Client: A phenylalanine on a helix, with arginines nearby, marks this site on an antibiotic biosynthesis monooxygenase from Sphingomonas. My binder is a nanobody, numbered sequentially rather than by an antibody scheme.

The target is: MDGARFLRIGGRFMPRHRGGQVMLIVTGAVIAAPDTVDTIVAEAARHVAQSRTERGCIAHAWHRDPDDPLRIVFLERWTDMAALRTHFAHPGSARFMTTMRGHAQAIEPIEIFEAMPVAP

The starting binder is: EVQLLESGGGLVQAGDSLRLSCAASGRSIITYTIGWFRQAPGKEREFVAAIELILEKTYYADSVKGRFTISRDNAKNTVYLQMNSLKPEDTAIYYCAAVHFASGGGVDKPSEYRYWGQGTQVTVSS

Backbone model:
């Protein structure tokens, strides 16, 4: 065994990529109002900064959509589902969601994708 | 957009077991809370059980605790309600409902849920 391990993806076993593992990509967005966008951005910045300190966070970022300045977009990469579940259970994530529900006009559904780096 | 379809209802005798299914389509429900509610004739819709799928956290009404178990099959995008030791007072139309990423508060409130199935009848005779 050359260090490869099987992963379950869609009911199939797949060997892990050499030097890499299946990671998680998380996408999301919130739609602010003109009078709430500063509050949303401040909480987004706090949440992202805290998330970057968590075990298993590879990347976490926010930005305004250049085609819609009220749409705040999130892109995240996490090492595994255990790390992501810990992140979702964190009190900082509950604070983030409470702030978004209280101030956003809409919250786009969070989506989670399994991904592997393309091999060189 | 999430669509929900309940199945598995029927007529059973007191003491029997029954498993309800809530099959979701349209998108993965992994970031959703799925709740089961029931409504007997002439009564308000009553909370039964819920699961926060990503957190794997479950909730039960006191009247069903110990008898009912909520579970999931992520590959099938489906949540189950296993109902054991059924009683005549469990007779109702059972609905599943979904809301995106609820965090504990209000999982027992029908008003917190955005998407609803059409329901499946459960009848428990003595």
């Amino acid at each position: 065994m050359d260090g490869a391990r099987f992963l379950r993806i869609g009911g199939r076993f797949m060997p892990r990529h050499r030097g890499g593992q299946v990671m998680l990509i998380v996408t999301g967005a919130v739609i602010a109002a003109p009078d709430t966008v500063d509050t949303i951005v401040a909480e987004a910045a706090r949440h992202v900064a805290q998330s970057r300190t968590e075990r298993g966070c590879i990347a976490h970022a926010w930005h305004r959509d250049p085609d819609d300045p009220l749409r705040i977009v999130f892109l995240e990469r996490w090492t595994d589902m255990a790390a992501l579940r810990t992140h979702f259970a964190h009190p900082g994530s509950a604070r983030f969601m409470t702030t978004m529900r209280g101030h956003a006009q809409a919250i786009e559904p969070i989506e989670i994708f399994e991904a592997m780096p393309v091999a060189p | 957009e999430v669509q929900l379809l309940e199945s598995g209802g029927g007529l059973v005798q007191a003491g029997d077991s029954l498993r309800l299914s809530c099959a979701a389509s349209g998108r993965s429900i992994i970031t959703y809370t799925i709740g089961w509610f029931r409504q007997a004739p002439g009564k308000e819709r009553e909370f039964v059980a819920a699961i926060e799928l990503i957190l794997e956290k479950t909730y039960y009404a006191d009247s069903v605790k110990g008898r009912f178990t909520i579970s999931r099959d992520n590959a099938k995008n489906t949540v189950y309600l296993q109902m054991n030791s059924l009683k005549p007072e469990d007779t109702a139309i059972y609905y599943c409902a979904a809301v995106h990423f609820a965090s504990g508060g209000g999982v027992d409130k029908p008003s917190e849920y955005r998407y609803w199935g059409q329901g499946t009848q459960v009848t428990v005779s003595s």

Consultant: All structures and outcomes here are computational predictions, presumably reasonable but not measured. In the binder's CDR1, R27 forms a salt bridge with target E111, and T31 hydrogen-bonds to the target's I110 backbone. In CDR2, I54, L55 and E56 cover the target helix bearing R85 and that phenylalanine, F88. In CDR3, H100 lies against target P109 and I110, while F101 meets target F88. Each trial edits the best design so far, the parent.

Client: Were the binder to carry R27N+I54A, how would it fare?

Consultant: Likely far worse than the parent. R27N removes the charge facing target E111, and I54A shortens a side chain resting on target M81, R85 and F88. No reliable pose emerges, and either edit could be responsible.

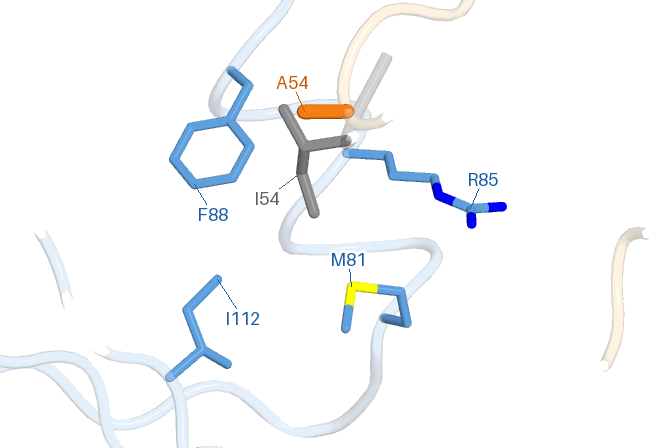
I54A beside target M81, R85, F88 and I112, with the old side chain gray, the new one orange and target residues blue. These views use one predicted model apiece and draw its polar contacts as dashes; the discussion ignores those that don't recur across predictions.

Client: Does L55E weaken binding?

Consultant: Yes, greatly, in the prediction. Binder L55 rests on target F88 and A89, whereas the glutamate variant has no dependable placement. A charge probably suits that nonpolar patch poorly.

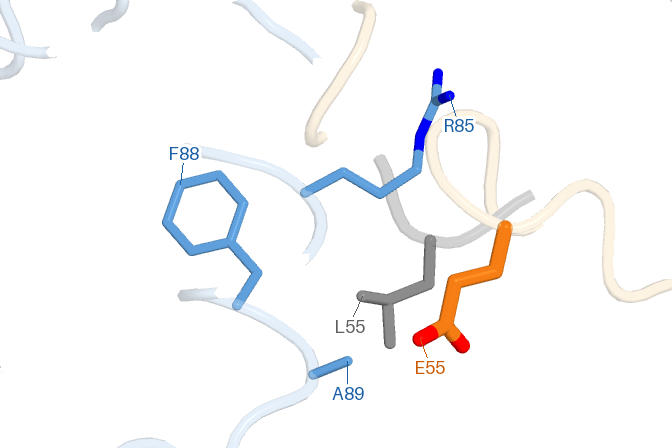
L55E beside target R85, F88 and A89.

Client: Claim: L55N and the parent bind about equally. True or false?

Consultant: False; predicted binding is far worse, and the pose is again uncertain. Asparagine is neutral, so the shared problem seems to be losing leucine's hydrophobic cover over target F88 and A89.

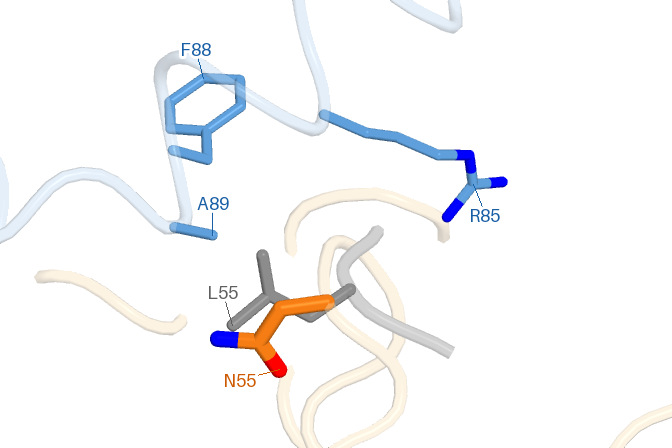
L55N beside target R85, F88 and A89.

Client: How would T31I fare?

Consultant: Likely worse than the parent. Isoleucine still touches target I112 but loses threonine's packing and hydrogen bond at target I110. Binder I54 also trades target M81 for I112, and binder F101 loses its backbone hydrogen bond to target R101.

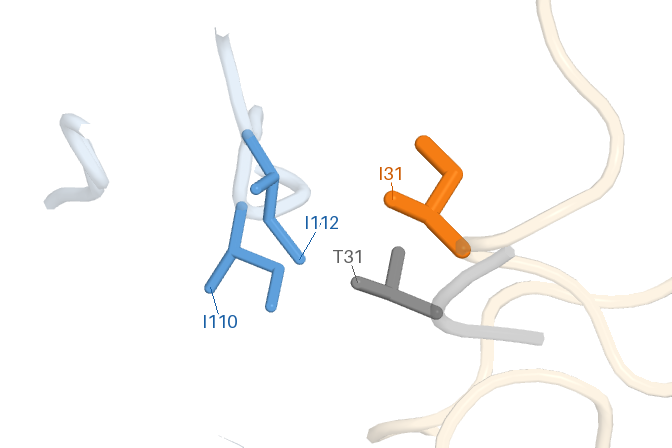
T31I beside target I110 and I112.

Client: Does T31G weaken binding?

Consultant: Yes, it is predicted to. Glycine only grazes target I110, and a new contact between binder Y32 and target P109 does not compensate. Both replacements lack threonine's hydroxyl, suggesting that its hydrogen bond matters.

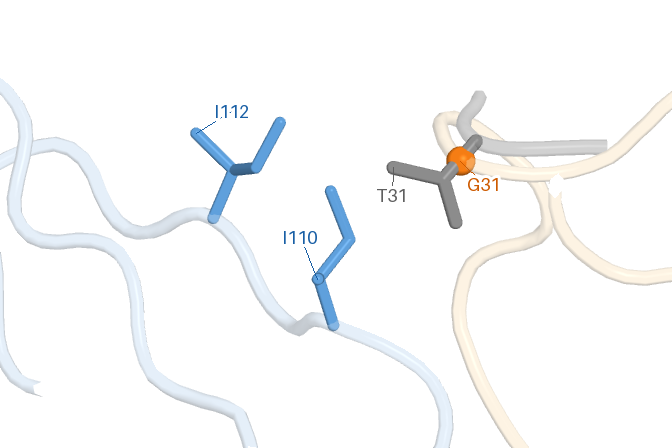
T31G beside target I110 and I112.

Client: I54L binds about as well as the parent: true or false?

Consultant: True, as modelled. Leucine keeps the backbone hydrogen bond to target R85 and the contact with F88, while packing against target I112 instead of M81 and R85. A similarly sized hydrophobe seems acceptable, but the parent stays.

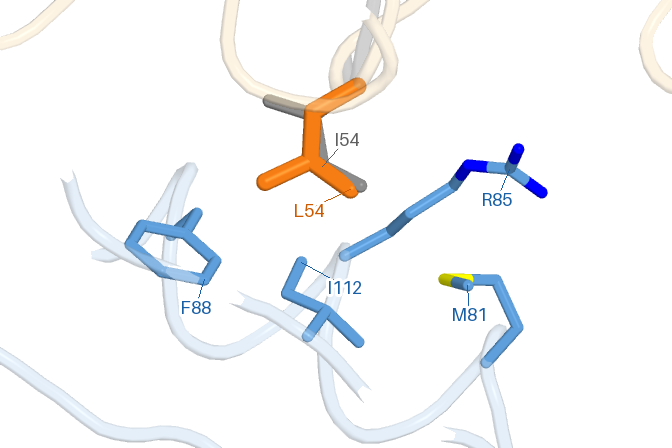
I54L beside target M81, R85, F88 and I112.

Client: How would a binder with R27H+H100E compare?

Consultant: Likely far worse, with no trustworthy pose. Mostly neutral histidine is a poor substitute in the salt bridge to target E111, and glutamate ordinarily cannot donate a hydrogen bond to the target's I110 backbone. Either could explain the drop.

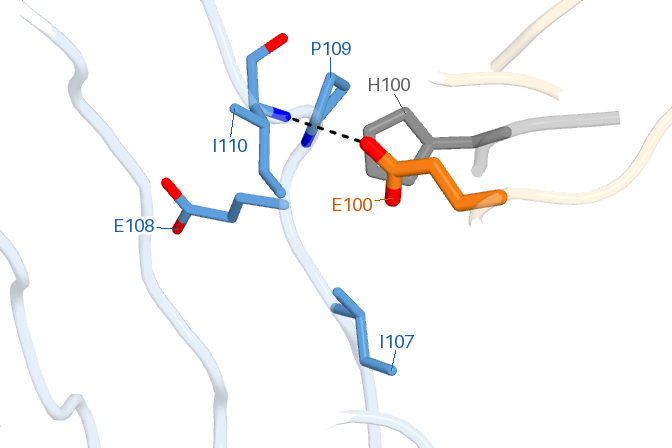
H100E beside target I107, E108, P109 and I110.

Client: Does L53I+F101Y weaken binding?

Consultant: No, it strengthens predicted binding, and both edits enter the parent. Binder Y101 keeps phenylalanine's contacts with target F88 and R101 and also reaches M97. Binder I53 brushes target R85, where leucine has no lasting contact. Binder A102 gains target I107, while binder I54 leaves target M81. Tyrosine's longer reach may help, but this trial cannot separate the edits.

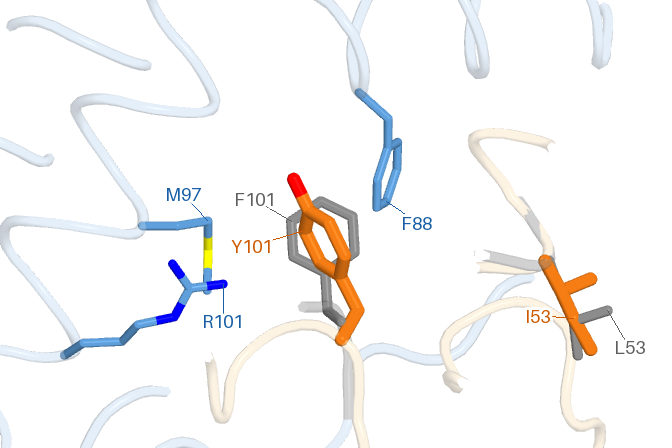
L53I+F101Y with target F88, M97 and R101.

Client: Claim: I54V+E56D matches the parent. True or false?

Consultant: False; expected binding is far worse. In the parent, I54 touches target F88, and E56 forms a salt bridge with target R85. Both replacements are shorter and may fail to reach those partners, though without a credible pose that remains a guess.

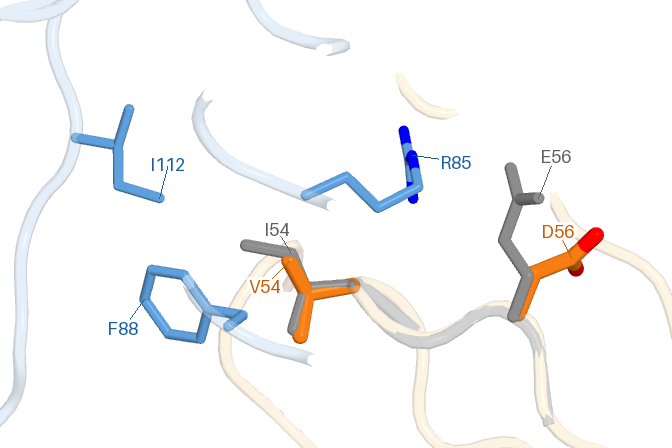
I54V+E56D laid onto the parent's pose, with target R85, F88 and I112.

Client: Were the binder to carry H100N, how would it do?

Consultant: Likely better, so this becomes the parent. Asparagine keeps the contact with target P109 and the hydrogen bond to the I110 backbone, but stops packing against I110. Binder A102 takes up that packing, and the backbones of binder I53 and G104 bond to target R85 and R101 respectively, although binder R27 leaves target P109. The smaller side chain may let the loops settle closer.

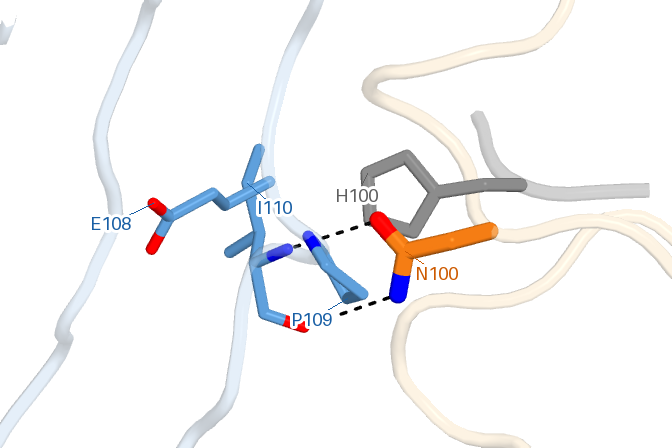
H100N beside target E108, P109 and I110.

Client: Does I54V+G104N weaken binding?

Consultant: Yes, the predicted loss is large. Valine retains isoleucine's contacts with target R85 and F88, but binder N104 loses glycine's backbone bond to target R101, and binder I53 loses its bond to target R85. Glycine's flexibility may matter, though valine could share the blame.

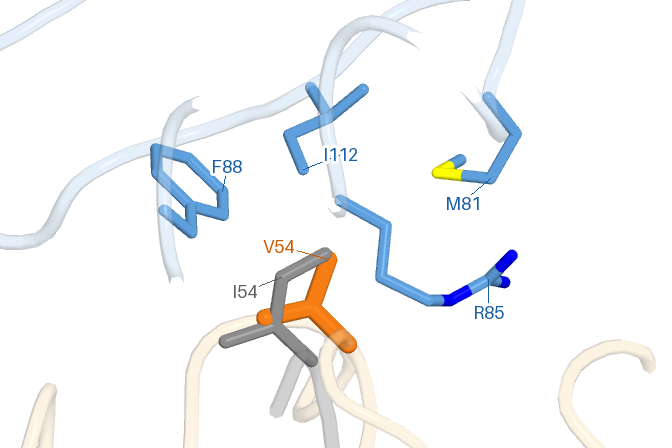
I54V beside target M81, R85, F88 and I112.

Client: R27Y+N100W binds about like the parent: true or false?

Consultant: False; modelled binding is far worse. Binder Y27 touches target P109, giving up the E111 salt bridge. Binder W100 packs against target M97, I107 and I110 without asparagine's hydrogen bond. Binder T31 and I53 lose their hydrogen bonds too, and Y101 leaves target F88. Binder T31 now meets F88 and binder E112 pairs with target R101, but the rearranged contacts apparently cannot replace the old ones.

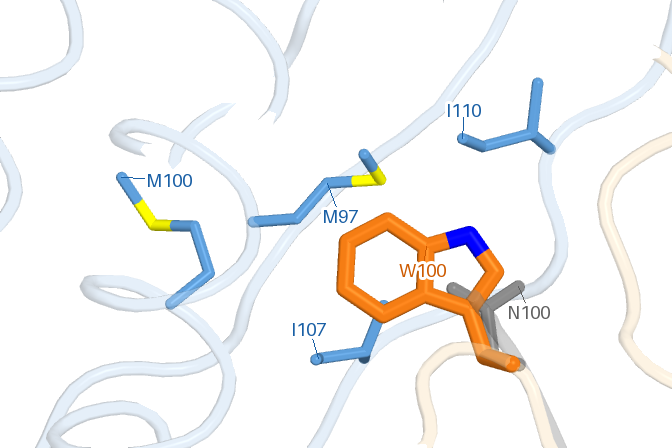
N100W, with the parent laid onto the new pose, beside target M97, M100, I107 and I110.

Client: How would N100K+G104Q fare?

Consultant: Likely far worse, with no convincing placement. The parent's N100 and G104 hydrogen-bond to target I110 and R101 respectively. Longer side chains might disturb that close approach, but neither edit is isolated.

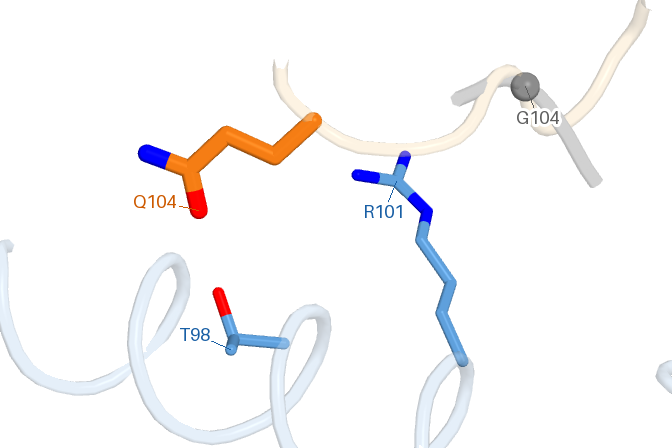
G104Q laid onto the parent's pose, with target T98 and R101.

Client: Does N100H+Y101F weaken binding?

Consultant: Yes, sharply, by prediction. Histidine keeps the hydrogen bond and regains packing at target I110, while phenylalanine keeps target F88 and gains I110 but loses M97 and R101. Binder I30, I53 and A102 lose contacts with target I112, R85 and I110 respectively. The asparagine and tyrosine pair seems to support the wider interface.

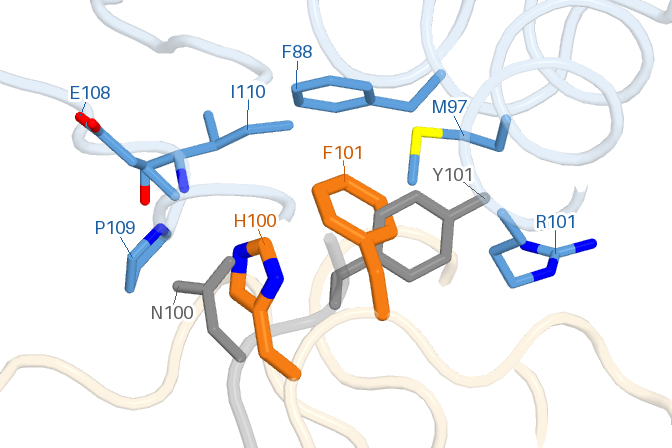
N100H+Y101F with target F88, M97, R101, E108, P109 and I110.

Client: Claim: E112D in the binder leaves binding about equal. True or false?

Consultant: True, as computed, and the parent stays. Neither side chain at this CDR3 position makes steady contact with the target, and the charge is unchanged.

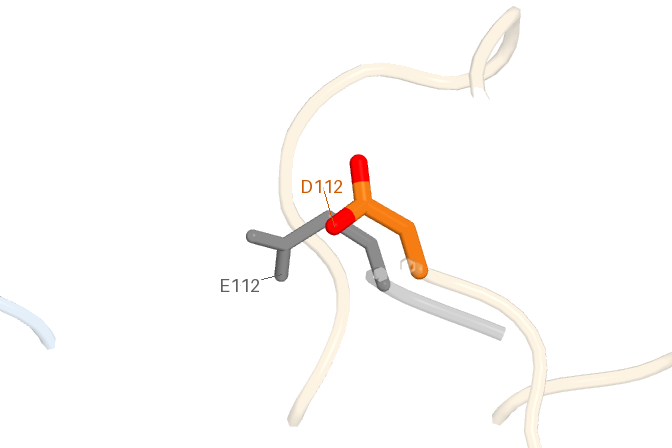
The binder's E112D, with no target residue near enough to draw.

Client: Were the binder to carry E52I+S103Q, how would it fare?

Consultant: Likely better, and both edits are kept. Where serine only skims target I107, glutamine hydrogen-bonds to its backbone and lies against target P109, plausibly thanks to its greater length. Binder position 52 has no steady target contact before or after, so contacts cannot explain any part it plays.

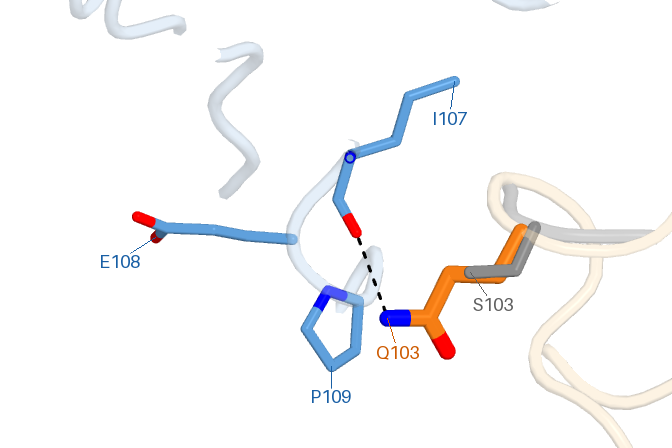
S103Q beside target I107, E108 and P109.

Client: Which design comes out best overall?

Consultant: The one carrying E52I+L53I+H100N+F101Y+S103Q. It is predicted to bind far better than the start, with a confidently modelled interface.

Its sequence is: EVQLLESGGGLVQAGDSLRLSCAASGRSIITYTIGWFRQAPGKEREFVAAIIIILEKTYYADSVKGRFTISRDNAKNTVYLQMNSLKPEDTAIYYCAAVNYAQGGGVDKPSEYRYWGQGTQVTVSS

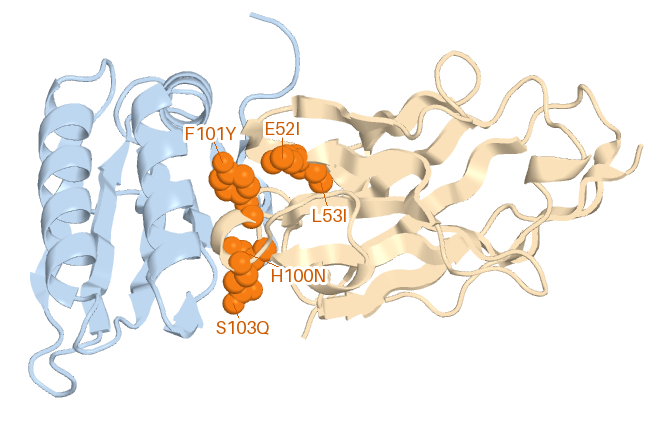
The final complex, with the target pale blue, the binder pale orange and side chains that differ from the start as orange spheres.

Client: What does this target want from a binder?

Consultant: Over the target's F88 helix, the predictions favor hydrophobic cover: leucine at binder position 55, and isoleucine or leucine at 54. They also favor designs that keep the salt bridges from binder R27 to target E111 and binder E56 to target R85, although those positions change only in paired edits.

Along target I107 to I110, they favor polar side chains that hydrogen-bond to the backbone: binder T31 and N100, each supported by single edits, and probably Q103. Binder Y101 against target F88 and M97, and G104 beside target R101, complete the favored arrangement, again on paired evidence.

They argue against polar residues at binder position 55 and against losing the hydroxyl at 31. More tentatively, they discourage shortening 54 or 56, placing charge or great bulk at 100, and giving 104 a side chain.